Client: The target is a sulfatase-modifying factor enzyme-like domain-containing protein from Actinomycetes, possibly just one domain of it.

Target sequence: MLTELVEIPGGSFRMGSTSFYPEEAPIHTVSVAAFAIERHPVSNAQFAEFVAATGYVSVAEQELDPAFAAEPGALVFAPTAGPVDLRDWRQWWRWVPGASWRQPLGPGSTVDDKPDHPVVQVAYPDAAAYARWAGRRLPSEAEWEYAARAGLSTTYTWGDMEKPGGVVMANTWQGAFPYRNDGWSGTSPVGTFPPNGWGLVDMIGNVWEWTTTEFVGHHRLDSSPKACCAPVGPADPGVNQTLKGGSHLCAPEYCHRYRAAARSPQSQDTATSHIGFRCVTGGE

Starting minibinder: RELTSSEQYFYAKQFRYLRKNFKGHKNYPKMLKTFKKLIKYFVENDIDDDEALEKFFEMIEEFLQ

Predicted starting complex, target first:
């Protein structure tokens, strides 16, 4: 069963930010045609229906060259024992042979008890294939940000206070990254946190979400948050897509990317335990 | 030696790039063979990722000439 679509009226908005990270600038006016967007990220149960219907094999599951020393796999977040140098993402990201959307932490893990969590370990082509099968598409960055803002220009999609009334408004890291978290230990069930003004849930936090927009972040791709929550290696030989929304790994002190204007580059072939997606229809 | 976790990720990306862009190219089997030799050399000599990536693209250019 596909996710409920929310109708988004056409309009214009001020996209971007100048108060946080350089890749969010400049603020500029963008016109967005009317479209519809899925109320929540694609869930494990929904992605499982797609795989069952089609036999689709995700990027993380596709064979590598047999002479290559590693089996196919994906990146998995693992908390550290204590404080580490946050400039070295290798401290909390591991390549795990056998990690996939079915076993997001690698062999021995499962999604059987998490049917309504966002699917993760999905690379850009995996998300695009799901969307095509569903008769839908992935959003542009502009469509995504417009829907997330829901008519507001505030710092967060819920207002200017990070925790209004002391309330945590999104699944983000609550504590000392990457070794102590008082929040969710990973993804949360879709809709655990309040909807935005247009009724969309999990636009901020939980999982980063793929968009169709190529990341043309200047010559400073490595000005991304190398230190805080995303794996950033040497220059990617392929095309980077723009991720939006932040994830459960966004730490308030380091990765202030749990805002509509935030953006992160990721190569199309990378799958991680903190990236998912949602679909849209119409527009463009 | 065995690849570290970060080496596994780094070289998986390069392999996927080759497959995506050059599977079906007449020199693809030779590219793979040369790439495997380059990985062994890079690992044995502790070549940094930026230099390794530069040499990866140089290899590709040579096969496309």
């Amino acid at each position: 069963m596909l996710t409920e679509l929310v109708e988004i009226p056409g309009g214009s908005f001020r996209m971007g930010s100048t108060s946080f990270y350089p890749e969010e600038a400049p603020i500029h006016t963008v016109s967005v045609a009317a479209f519809a967007i899925e109320r929540h990220p694609v869930s494990n149960a929904q992605f499982a229906e797609f795989v069952a219907a089609t036999g689709y094999v995700s990027v993380a599951e596709q064979e590598l060259d047999p002479a290559f020393a590693a089996e196919p796999g994906a990146l998995v977040f693992a908390p550290t024992a204590g404080p580490v140098d946050l400039r070295d993402w290798r401290q909390w990201w591991r390549w795990v042979p056998g990690a996939s959307w079915r076993q997001p932490l690698g062999p021995g893990s499962t999604v059987d008890d998490k049917p309504d969590h966002p699917v993760v370990q999905v690379a850009y082509p995996d998300a695009a294939a799901y969307a095509r099968w569903a008769g839908r598409r992935l959003p542009s960055e502009a469509e995504w940000e417009y829907a997330a803002r829901a008519g507001l220009s505030t710092t967060y999609t819920w207002g200017d206070m990070e925790k209004p009334g002391g309330v945590v408004m999104a699944n983000t890291w609550q504590g000392a990254f990457p070794y102590r978290n008082d929040g969710w230990s990973g993804t949360s069930p879709v809709g655990t946190f309040p909807p935005n003004g247009w009724g969309l849930v999990d636009m901020i936090g939980n999982v980063w979400e793929w968009t169709t927009t190529e990341f043309v972040g200047h010559h400073r791709l490595d000005s991304s948050p190398k230190a805080c929550c995303a794996p950033v290696g040497p220059a990617d030989p392929g095309v980077n897509q723009t991720l939006k929304g932040g994830s459960h790994l966004c730490a308030p002190e380091y990765c202030h990317r749990y805002r509509a204007a935030a953006r992160s580059p990721q190569s199309q072939d990378t799958a991680t335990s903190h990236i998912g997606f949602r679909c849209v229809t119409g527009g463009e | 030696r065995e690849l570290t976790s970060s080496e596994q990720y780094f070289y998986a990306k390069q392999f996927r790039y080759l497959r995506k862009n050059f599977k079906g190219h007449k020199n693809y089997p030779k590219m793979l063979k040369t790439f495997k030799k380059l990985i062994k050399y890079f690992v044995e000599n502790d070549i940094d990722d930026d230099e390794a990536l530069e040499k990866f693209f140089e290899m590709i250019e040579e096969f496309l000439q």

Consultant: All structures and binding effects here are computed estimates, untested by experiment.

Client: The first candidate swaps S6Q and R19A. Binder S6 packs and hydrogen-bonds with target R90, while R19 bonds to target E63's backbone. Keep or toss?

Consultant: Toss; predicted binding worsens. Q6 bonds to target R90's backbone, but A19 has no lasting contact, and binder D49 loses its salt bridge to R90. Those losses may explain it, though neither swap is isolated.

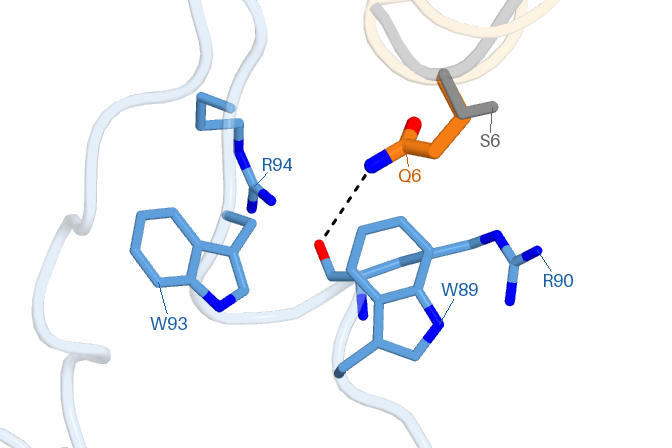
S6Q near target W89, R90, W93 and R94, with the old side chain gray, the new orange and target residues blue. These views use one predicted model apiece and draw its polar contacts as dashes; the discussion ignores those that don't recur across predictions.

Client: Binder Y9 sits against target L75, W89, W95 and T270, hydrogen-bonding to T270. Would Y9F be preferred over the parent?

Consultant: No; neither is predicted to bind better, so the parent stays. F9 retains the packing without that bond, suggesting the ring matters more than its hydroxyl.

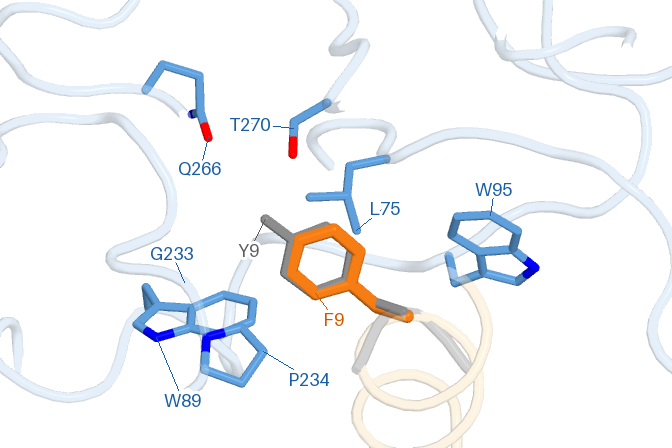
Y9F among target L75, W89, W95 and T270.

Client: Does Y9F together with K20R and K36R improve affinity? Binder K20 grazes target Q268, and K36 rests on target A67.

Consultant: Yes, predicted affinity improves, and this becomes the parent. R20 hydrogen-bonds to target Q268 and forms a salt bridge with D269; R36 forms one with target D65. Since Y9F alone is neutral, the arginines probably help, their broad charged ends suiting these acids.

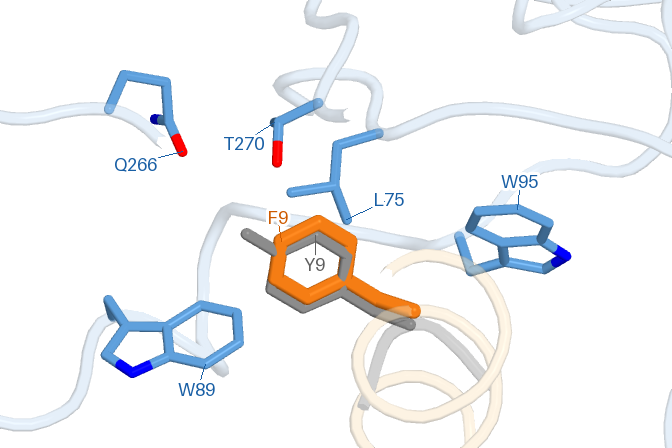
Y9F beside target L75, W89, W95 and T270.

Client: R20P replaces that partner of target Q268 and D269. Keep or toss?

Consultant: Toss; predicted binding is far worse, with no reliable bound arrangement. Proline removes the charge and lacks the backbone NH a helix needs, so it may also distort the binder's first helix.

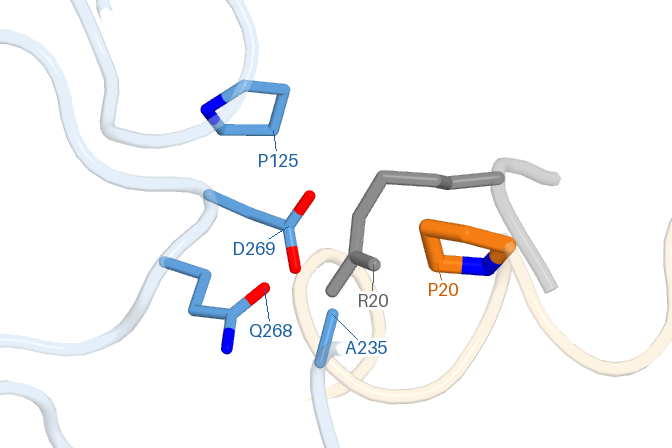
R20P laid onto the parent's pose, near target Q268 and D269.

Client: Binder L3 touches target F68, F9 touches target L75, W95 and T270, and A12 touches target L64 and W95. Would L3F, F9Y and A12H beat the parent?

Consultant: No, the parent is expected to bind better. F3 still meets target F68, H12 reaches it too, and Y9 regains its bond to target T270. However, binder R16 and R19 lose bonds to the target backbone. Perhaps the added bulk displaces the helix, but the swaps aren't separated.

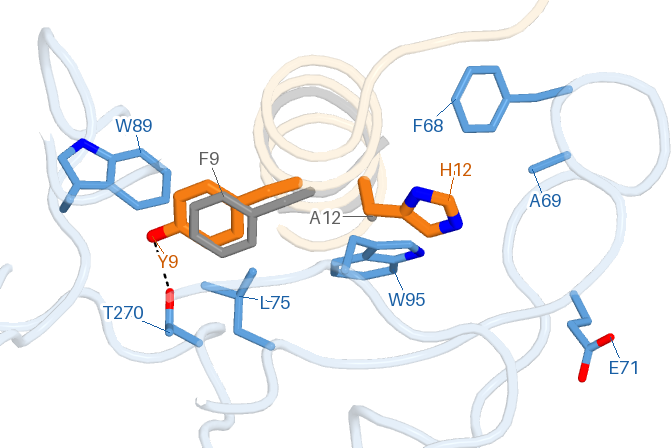
F9Y and A12H near target F68, L75, W89, W95 and T270.

Client: Do F9L and R16F improve affinity? Binder F9 has that same packing; R16 bonds to the backbone of target V59, A60 and G73 and lies against V59, L64 and D269.

Consultant: No, predicted affinity drops sharply, and no convincing complex emerges. Phenylalanine cannot supply arginine's hydrogen bonds, and leucine may fill the site at 9 less well. Either could contribute.

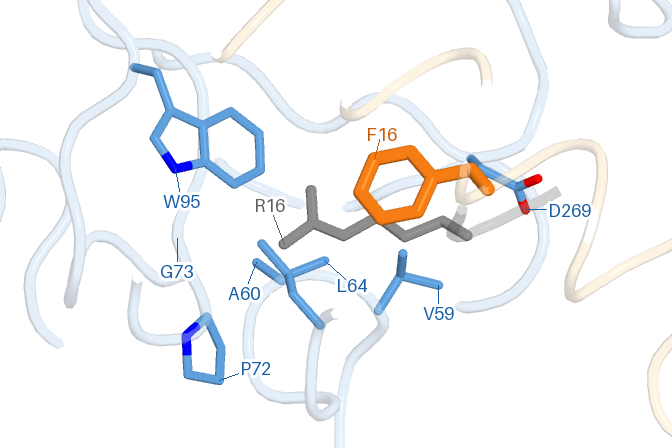
R16F near target V59, A60, L64, G73 and D269.

Client: Y17A trims a binder ring resting on target P237. Keep or toss?

Consultant: Keep; predicted binding improves, giving a new parent. A17 only brushes the target, but binder F9, R20 and F35 gain packing on target W89, D269 and F68 respectively. Removing the ring may let the binder settle better.

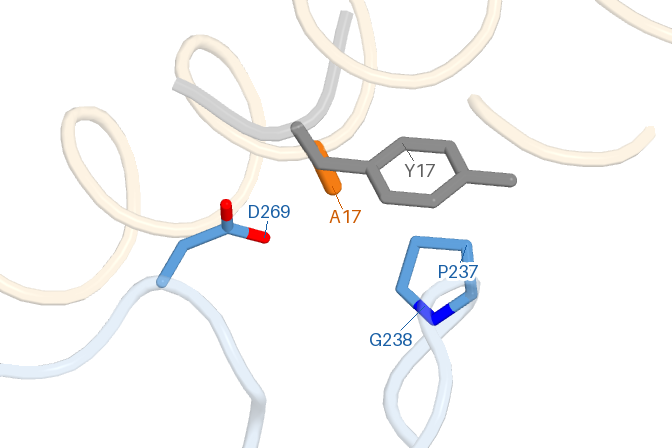
Y17A beside target P237, G238 and D269.

Client: Would R16E with R20N be preferred? Binder R16 bonds to target V59 and G73, and both arginines contact target D269.

Consultant: No, the parent is predicted to bind far better; this candidate finds no dependable placement. Removing both positive charges and putting an acid near target D269 likely turns attraction into repulsion.

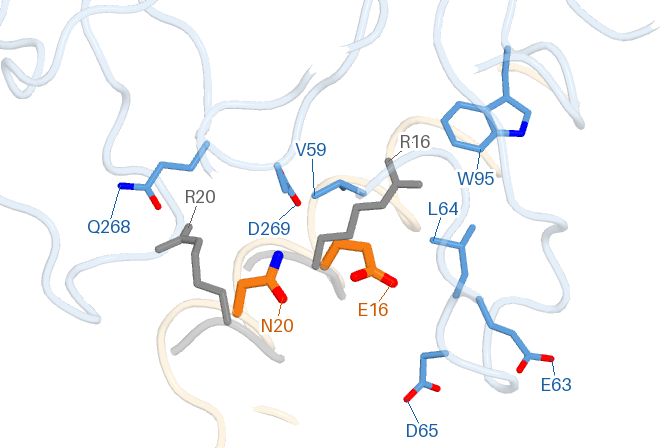
R16E and R20N near target V59, L64, Q268 and D269.

Client: Does R16W alone, replacing those backbone bonds and packing on target V59, L64 and D269, improve affinity?

Consultant: No, predicted affinity drops. W16 keeps the packing and adds target W95 and T270, but the hydrogen bonds disappear. Extra surface apparently cannot replace arginine's donors and charge.

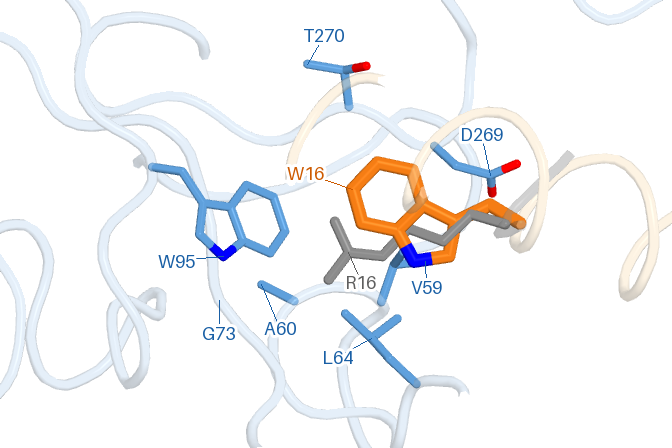
R16W among target V59, L64, G73, W95, D269 and T270.

Client: Next come F10Q, R20Q and L53F. Binder F10 has no regular target contact, R20 pairs with target D269, and L53 touches target P234. Keep or toss?

Consultant: Toss; predicted binding worsens greatly. Q20 hydrogen-bonds to target Q268 but cannot form the salt bridge, and neither Q10 nor F53 holds a target contact. The missing charge is a plausible cause, though the other swaps may share responsibility.

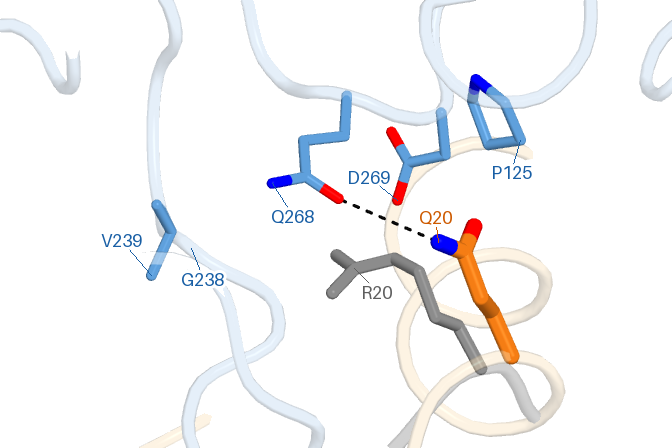
R20Q near target Q268 and D269.

Client: Would F10Y, at that same noncontacting position, be preferred?

Consultant: No, the parent binds better in the predictions. Y10 also stays off the target, while binder L3, F15 and F35 lose target F68. The contacts don't reveal how a hydroxyl causes that.

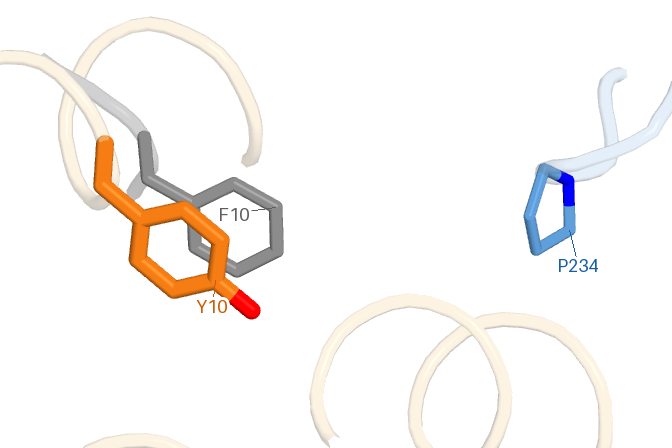
F10Y near target P234.

Client: Binder R36 packs on target D65 and A67, with a salt bridge to D65. Does R36K improve affinity?

Consultant: No, predicted affinity drops. K36 preserves those contacts, but binder A12 loses target L64 and F15 loses target D65. Charge alone seems insufficient; arginine's shape may better position the neighboring helix.

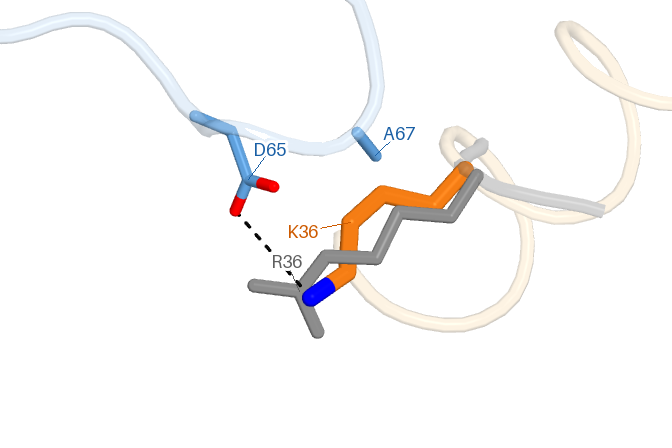
R36K beside target D65 and A67.

Client: Q8M and L53S: keep or toss? Binder Q8 packs and hydrogen-bonds with target W95, and L53 touches target P234.

Consultant: Keep; predicted binding improves, and both swaps enter the parent. M8 gives up the bond but spans target F68, A70 and W95, while S53 has no stable target contact. Flexible, nonpolar methionine plausibly suits that hydrophobic patch, although its effect isn't separable from L53S.

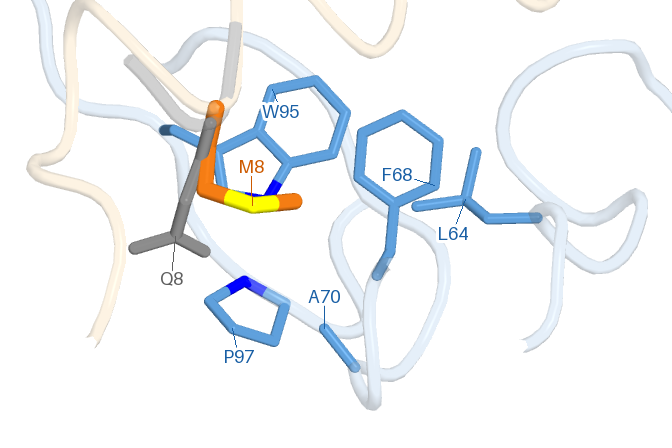
Q8M near target F68, A70 and W95.

Client: Binder A17 just skims target D269. Would A17Y be preferred in this parent?

Consultant: No, the parent is predicted to bind better. Y17 meets target D236, but binder L3, M8 and F15 lose target F68. Again, a ring here seems to compromise packing elsewhere.

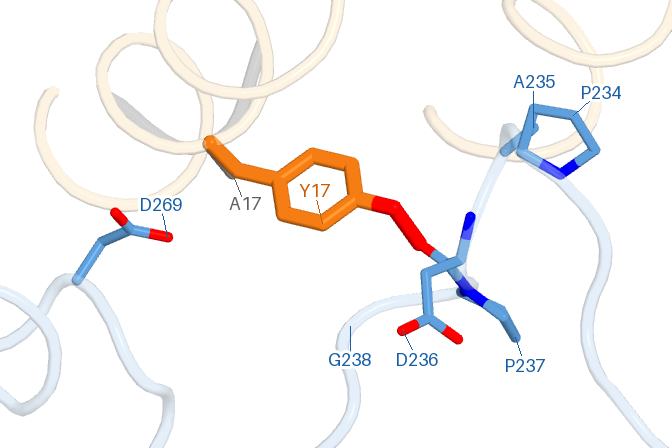
A17Y near target D236, P237 and D269.

Client: Binder N21 makes only slight contact with target D236. Does N21Q improve affinity?

Consultant: No, predicted affinity drops. Q21 bonds to target P237's backbone, while binder R16 loses its bond to target V59 and L3 leaves target F68. Reaching that loop may pull the helix from more useful contacts.

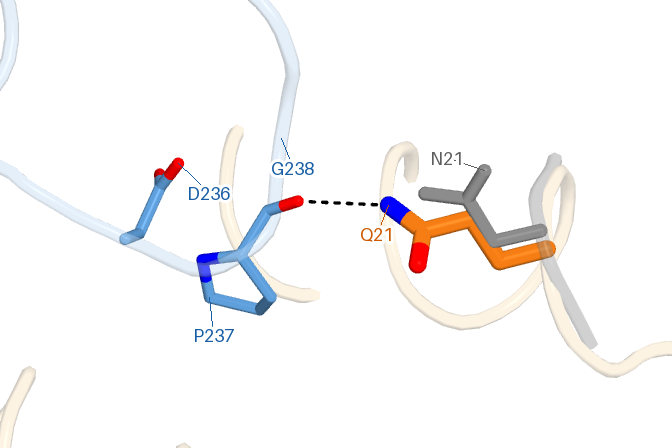
N21Q beside target D236, P237 and G238.

Client: R36H and S53D: keep or toss? Binder R36 pairs with target D65 and rests on A67; S53 has no steady target partner.

Consultant: Toss; predicted binding is much worse. H36 hydrogen-bonds to target D65 and touches F68, but the salt bridge goes, and binder L3 and F35 lose F68. Shorter, mostly neutral histidine probably substitutes poorly for arginine, though D53, still without a partner, may also contribute.

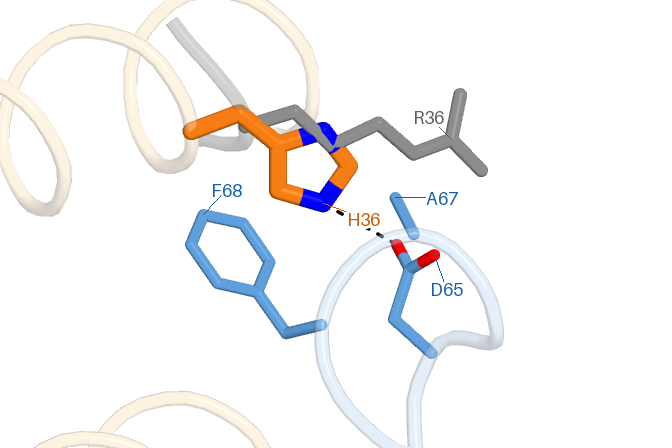
R36H near target D65, A67 and F68.

Client: Which design is best overall?

Consultant: The parent carrying Q8M, Y9F, Y17A, K20R, K36R and L53S. It is predicted to bind far better than the start, with a confidently modeled interface.

Final sequence: RELTSSEMFFYAKQFRALRRNFKGHKNYPKMLKTFRKLIKYFVENDIDDDEASEKFFEMIEEFLQ

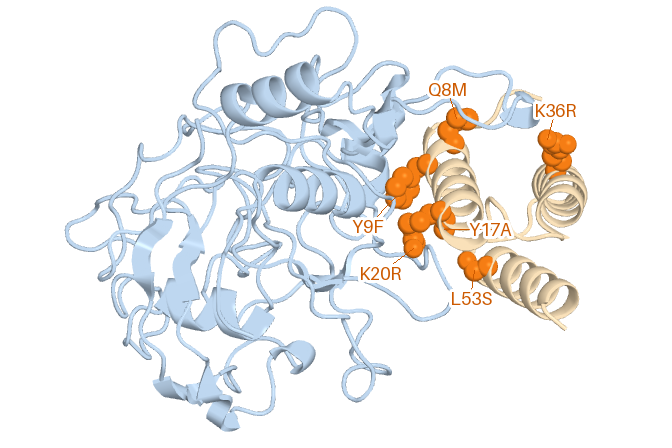
The final complex, with the target pale blue, the binder pale orange and side chains differing from the start as orange spheres.

Client: What does this target want from a binder?

Consultant: The predictions favor a helix laying nonpolar side chains across target L64, F68, L75, W89 and W95. On the binder, that means an aromatic ring at 9, probably methionine at 8 and a small residue at 12, with L3, Y11, F15, F35 and I39 gathered around target F68.

They also favor arginines around that patch: binder R16 bonding to the backbone of target V59, A60 and G73, R20 pairing with target D269, and R36 with target D65. Binder R19 adds bonds to target Q62 and E63.

They disfavor replacing those arginines, putting proline in the contact helix, adding a hydroxyl to binder F10, and enlarging binder 17 or 21 toward the target loop around P237. A new contact tends not to pay when it costs packing on target F68 or the backbone bonds of binder R16.